# Shaping a minibinder for a PIN-like protein

Our target is the DUF5615 family PIN-like protein from *Halorutilus salinus*.

Target sequence: MGFVADEHVPSAVINALRSKGYNVLHAPEVYAQGDDDPELLQNCAKDGRVLLTNDRDFVRLADEKEHSGVIIYTDQKRPPREVLRAVIRIDDAYSGNLKNRTVWLGGWV

Starting binder: KRELLKALREFFKILARMKLSKKELLKVMIEVQDIFTKLMAKEEGEDDEEFYREFEEIFQDFRKEAFPEEEEEQ

In silico complex, binder last:
């Protein structure tokens, strides 16, 4: 799975995912700043990447549009290794395909 | 909203006792999460953080009961 981490995802989480071999892009580095949430989701979908975000507003947006997956990650205090472990479990359980699905990271920790 | 969480917790307690395979249990988890997410997408956007934390904890508790071997996978 490839990921886009939104601007609120801690760098320690991004680094942990990358060290495990996941391809993770950081949204402020690759997409226009000032893009709203629908634009971010659309960009991730065009790139075939799972959006990793702390913003539950994407639950509604993801129900309205086709996308390549959204992982909701709201507890930013979780150790990066817990987040990584949850992502690995999600990857395995969904067989690497989150198309049009929203996943709550905290249920997989 | 709170009644939904109570029902979900009871459902998973029963599910954990049904002696289903790991694959079957994971499939149910995925499907329940899909249904719940769609229902929440239809609600107002004013989400209580405690509500979603409890939703996630229900899944955590289920996995601990249904897949106790995961506690050794540090």

Every structure and binding effect we discuss is computed rather than measured.

## The helices facing target Trp104 and Trp108

We begin with A41S/E56R/F59D, which, modelled with the target, seems a far weaker binder than our starting incumbent. It finds no reliable placement. The binder's Phe59 originally rests on target Gly107, so burying a charge there may be costly, but we cannot separate the substitutions.

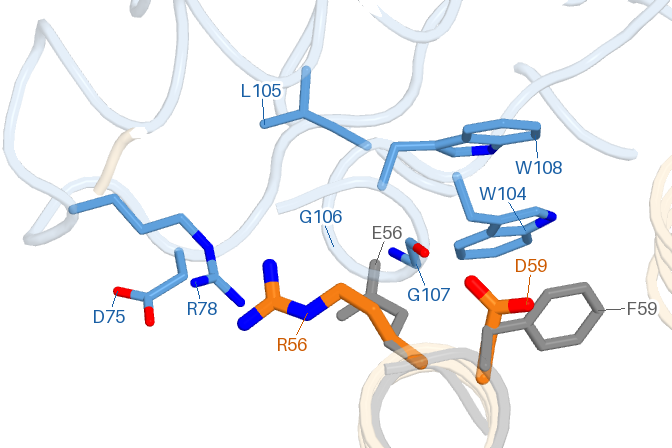
E56R/F59D overlaid on the earlier pose near target Gly106 and Gly107, with old side chains gray, new ones orange and target residues blue. The close-ups each come from a single predicted structure, whose polar contacts are dashed; a bond that most other predictions lack is treated as absent in the text.

The binder bearing I30S/Q60Y/E73Q is predicted to stick less well than the incumbent. Its Ser30 keeps target Tyr94 but loses the target's Ala93 and Trp108, plausibly being too small and polar for that patch. Its Tyr60 also drops the hydrogen bond to target Gly106.

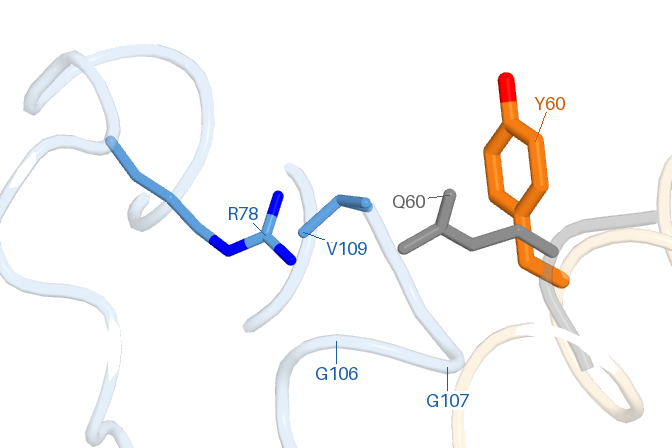
Q60Y beside target Gly106 and Val109.

With I30E/K38F/K42V, predicted affinity goes sharply down. Binder position 30 again retains only target Tyr94, while the replaced lysines merely grazed target Asp63. A carboxylate in a hydrophobic patch is our likeliest suspect.

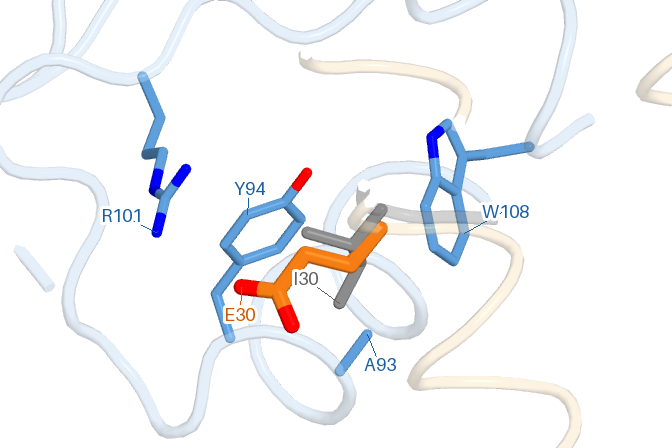
I30E among target Ala93, Tyr94 and Trp108.

The modelled F55Y/E56V/F59Y/E70I variant looks weaker. The new tyrosines preserve the old packing, but valine cannot replace the binder's Glu56 hydrogen bond to the backbone of target Gly106. The binder's Gln33 and Thr37 also lose hydrogen bonds to target Trp104.

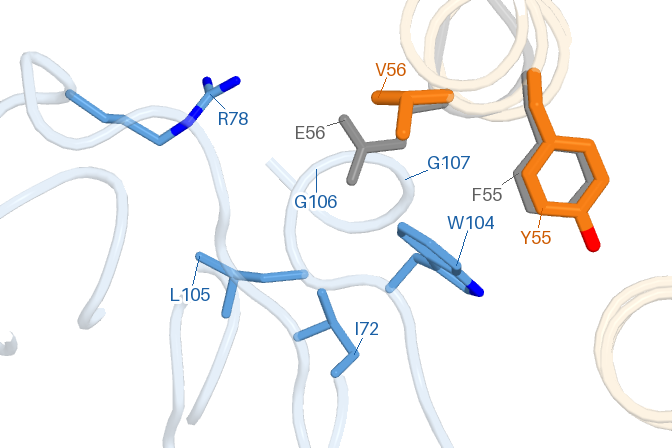
E56V/F55Y near target Trp104 and Gly106.

A binder carrying M29F/Q33E/R63Y/E70D is expected to hold about as well as the incumbent. Its Glu33 trades a hydrogen bond with target Tyr94 for one with target Trp108. Its Tyr63 removes a positive charge beside target Arg89 but sacrifices a bond to target Val109, so gains and losses may cancel.

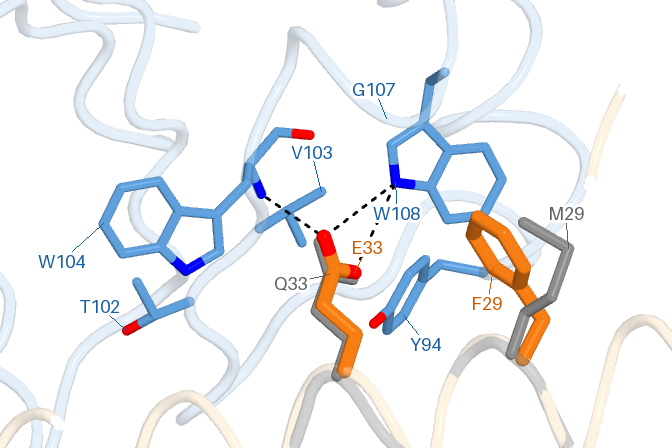
Q33E/M29F beside target Tyr94, Trp104 and Trp108.

For Q33H/K38R/F55M/E56Y, computed affinity falls steeply. The binder's Arg38 gains a salt bridge to target Asp63, but its Met55 leaves target Trp104, and its His33 and Tyr56 forfeit hydrogen bonds to target Tyr94 and Gly106, respectively. Added charge pairing apparently cannot compensate.

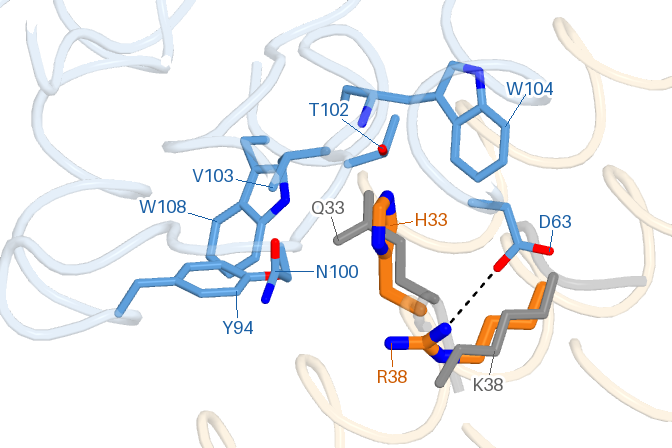
Q33H/K38R with target Asp63, Tyr94 and Trp104.

In the model, I30L/D34Y/E56S makes a weaker binder. Its Leu30 keeps isoleucine's partners, but its Tyr34 only leans on target Arg101, where aspartate formed a salt bridge. Its Ser56, perhaps too short, loses the bond to target Gly106.

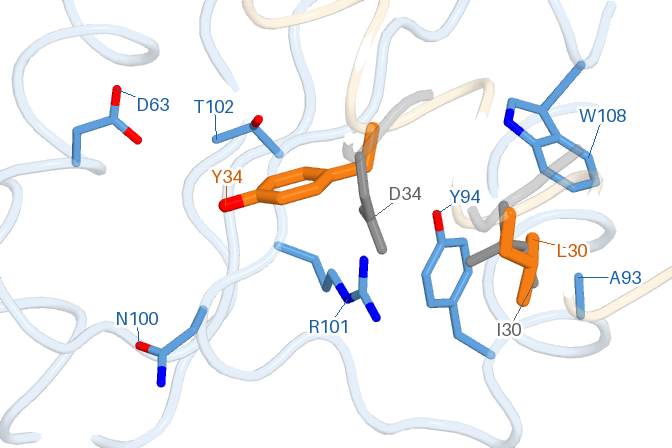
I30L/D34Y near target Tyr94, Arg101 and Trp108.

With Q33N/I35V/F55Y/F59M, the binder is predicted to stick about as well as the incumbent. Its shorter Asn33 swaps glutamine's network for a bond to the backbone of target Thr102, while its Tyr55 and Met59 preserve the earlier packing. New contact between binder Phe36 and target Trp104 may help offset the losses.

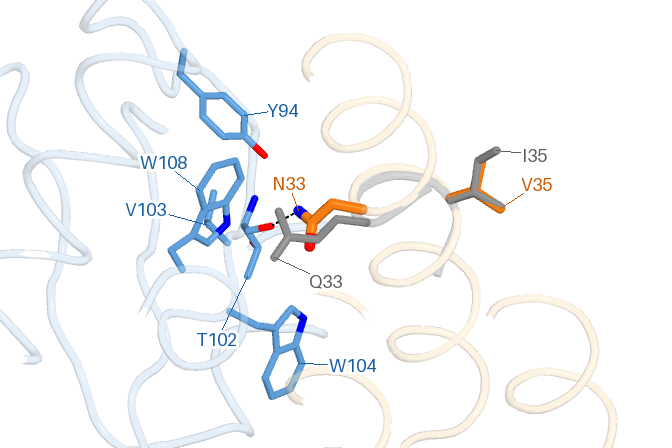
Q33N/I35V with target Thr102 and Trp104.

For Q33S/E49F/Y52E/R63A, predicted affinity stays roughly flat. The binder's small Ser33 and Ala63 hardly reach the target. Its Glu52, however, turns tyrosine's packing against target Arg56 into a salt bridge and hydrogen-bonds to target Thr74, possibly making up the difference.

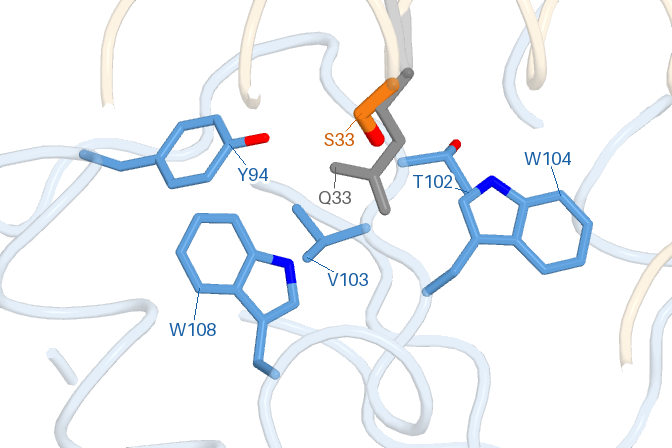
Q33S facing target Tyr94, Thr102 and Trp104.

## The flanks at target Arg56, Asp63 and Arg89

The E49D/F55Y/F59M/E71Y variant, modelled in complex, seems a stronger binder. Its Asp49 forms a salt bridge with target Arg56, which glutamate only brushed. Its Tyr71, at a previously unengaged loop position, lies against target Arg89 and Val109 and bonds to the latter's backbone. Since F55Y and F59M also appeared in a neutral round, these new contacts are the likelier explanation. This becomes our incumbent.

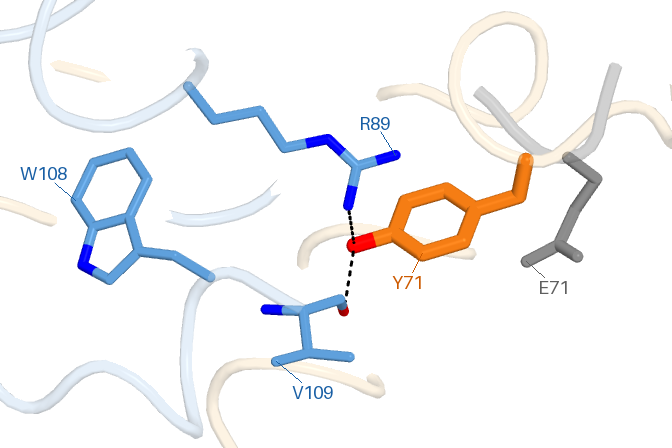
E71Y beside target Arg89 and Val109.

The binder bearing K38R/E56G/E70A is predicted to hold far worse than this incumbent. Its Arg38 preserves lysine's salt bridge with target Asp63, but its Ala70 loses the one with target Arg89. Its Gly56 surrenders the bond to target Gly106 and may also loosen the helix.

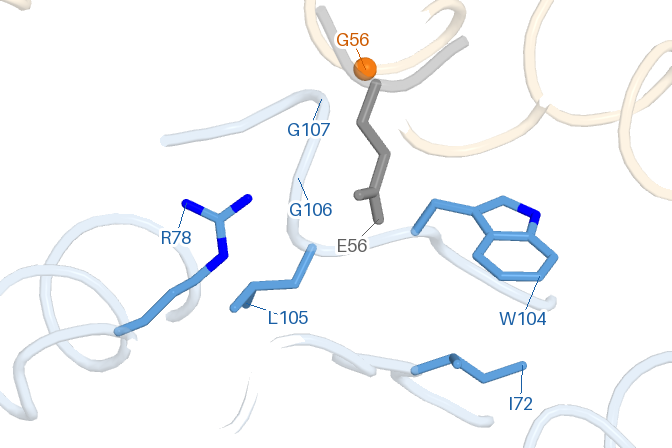
E56G opposite target Gly106 and Gly107.

With K42Q/D48E/E70R/Y71W, computed affinity goes down. Binder positions 42 and 70 lose salt bridges to target Asp63 and Arg89, respectively. The binder's Trp71 finds target Asp92 but abandons target Val109, apparently a poor exchange overall.

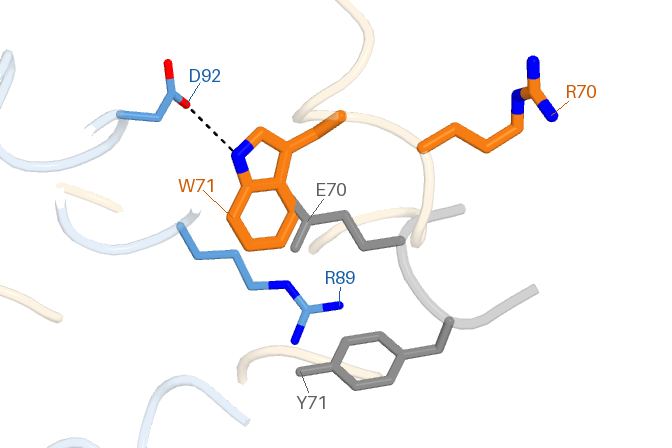
Y71W/E70R near target Arg89 and Asp92, with the old binder overlaid on the new pose.

Modelling Q33M/T37I/A41I suggests a far weaker binder. No trustworthy pose emerges. The binder's Gln33 and Thr37 both hydrogen-bonded to target Trp104, which hydrophobic replacements are ill equipped to do, and its Ile41 may crowd target Val59 and Asp63, where alanine fitted.

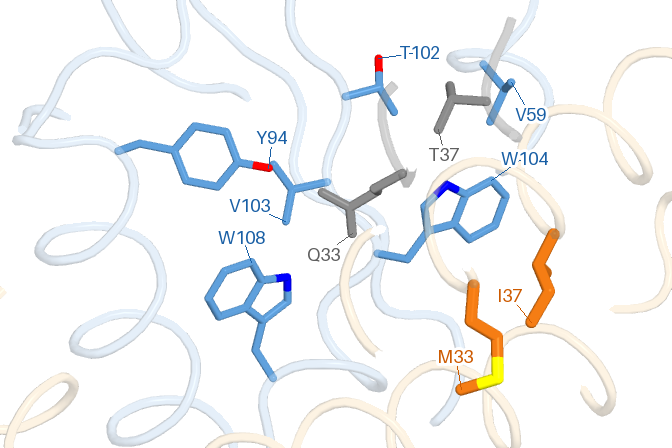
Q33M/T37I overlaid on the earlier pose near target Thr102 and Trp104.

A binder with T37I/D49L/R63N/E70R is expected to stick about as well as the incumbent, which stays. Its Ile37 and Leu49 replace polar bonds with packing on target Trp104 and Arg56, and its Arg70 switches salt-bridge partner from target Arg89 to target Asp92. So T37I is tolerable, at least in this company.

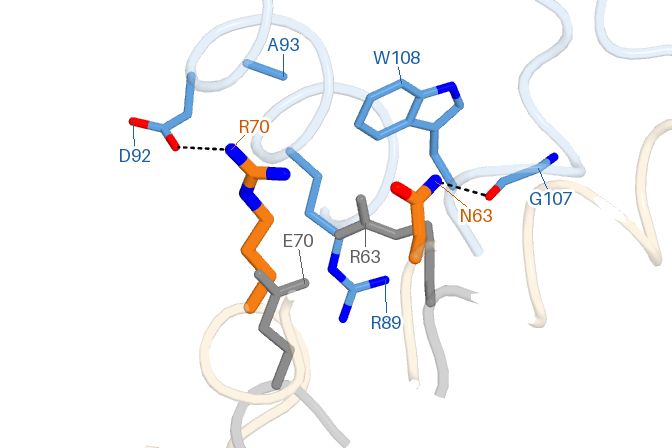
E70R/R63N with target Arg89, Asp92 and Gly107.

## The target backbone from Thr102 to Val109

For M29H/E50S/R63Y, predicted affinity goes up. The binder's His29 keeps methionine's contact with target Trp108 and adds a hydrogen bond to the backbone of target Gly107. Its Tyr63 packs against target Arg89, presumably relieving arginine's repulsion, while its Ser50 remains unengaged. All three substitutions carry forward.

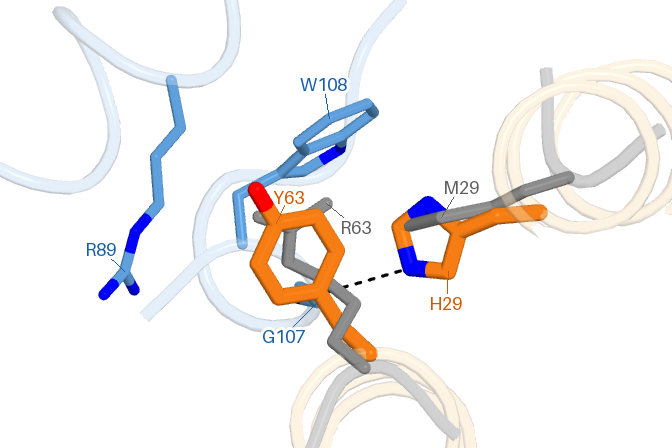
R63Y/M29H beside target Arg89, Gly107 and Trp108.

The modelled Q33N/Q60A/E70Y/Y71D variant appears far weaker. Its Asn33 bonds to the target backbone but no longer reaches target Tyr94 or Trp108. Binder positions 60 and 71 both release target Val109, and the loop scarcely meets target Arg89. Q33N was tolerated earlier, so we might suspect the loop.

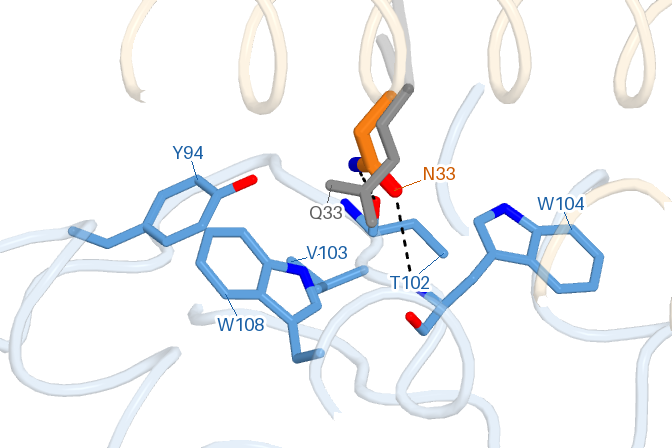
Q33N among target Tyr94, Thr102 and Trp104.

Given I30F/E44G/D47Y/Q60F, the binder is predicted to stick far worse than the incumbent. Its Phe30 adds contact with target Ala93, but its Tyr47 loses a salt bridge to target Arg56, and its Phe60 and His29 lose bonds to the target backbone. Extra bulk seems a poor replacement for those polar links.

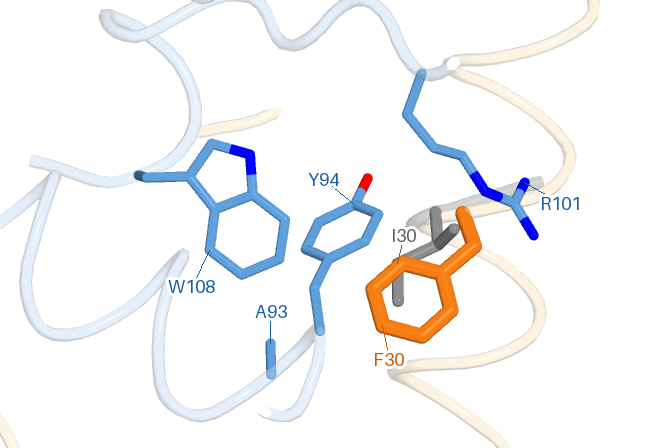
I30F against target Ala93, Tyr94 and Trp108.

With T37N/Q60A/E70D/E72K, computed affinity rises, giving us a new incumbent. The binder's Asn37 keeps threonine's contacts and adds a bond to the backbone of target Thr102, as suits an amide that both donates and accepts. Its Ala60 leaves target Val109 and bonds backbone to backbone with target Gly107. Its Asp70 trades a salt bridge for a backbone bond to target Arg89, and its Lys72 stays free. We cannot credit any substitution alone.

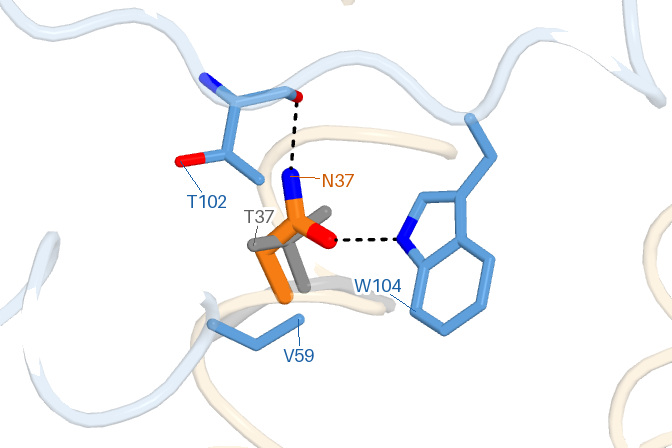
T37N beside target Thr102 and Trp104.

The H29F/N37S/Y63R variant, modelled with the target, seems weaker. Its Phe29 and Ser37 lose the bonds to the backbone of target Gly107 and Thr102, and its Arg63 returns positive charge beside target Arg89. Each could contribute.

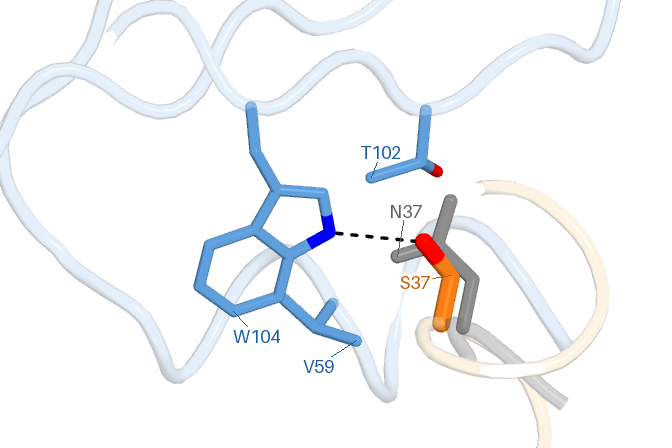
N37S near target Val59, Thr102 and Trp104.

## The whole interface

Our best design combines E49D/F55Y/F59M/E71Y, M29H/E50S/R63Y and T37N/Q60A/E70D/E72K, and is predicted to bind far better than the start, with a confidently modelled interface.

Final sequence: KRELLKALREFFKILARMKLSKKELLKVHIEVQDIFNKLMAKEEGEDDDSFYREYEEIMADFYKEAFPEDYKEQ

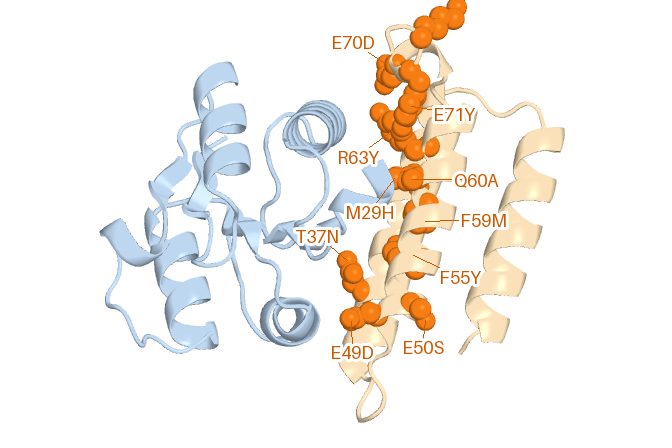
The final complex, with the target pale blue, the binder pale orange and side chains that differ from the start as orange spheres.

So what does this target want? Our substitutions came in groups, so these lessons are inferences. The predictions favor covering target Trp108 with the binder's Leu26, His29, Ile30 and Tyr63, and target Trp104 with aromatics at binder positions 36, 52 and 55. They favor hydrogen bonds to the target backbone from the binder's His29, Gln33, Asn37, Glu56 and small Ala60, though position 33 sometimes tolerates other polar residues.

Around that core, they favor acids at binder positions 34 and 49 facing target Arg101 and Arg56, a positive charge at 38 facing target Asp63, and tyrosines at 63 and 71 against target Arg89. They discourage replacing the binder's Ile30 or Glu56, since every variant doing so fares worse, stripping polarity from its positions 33 and 37 together, or detaching its loop from target Arg89 and Val109.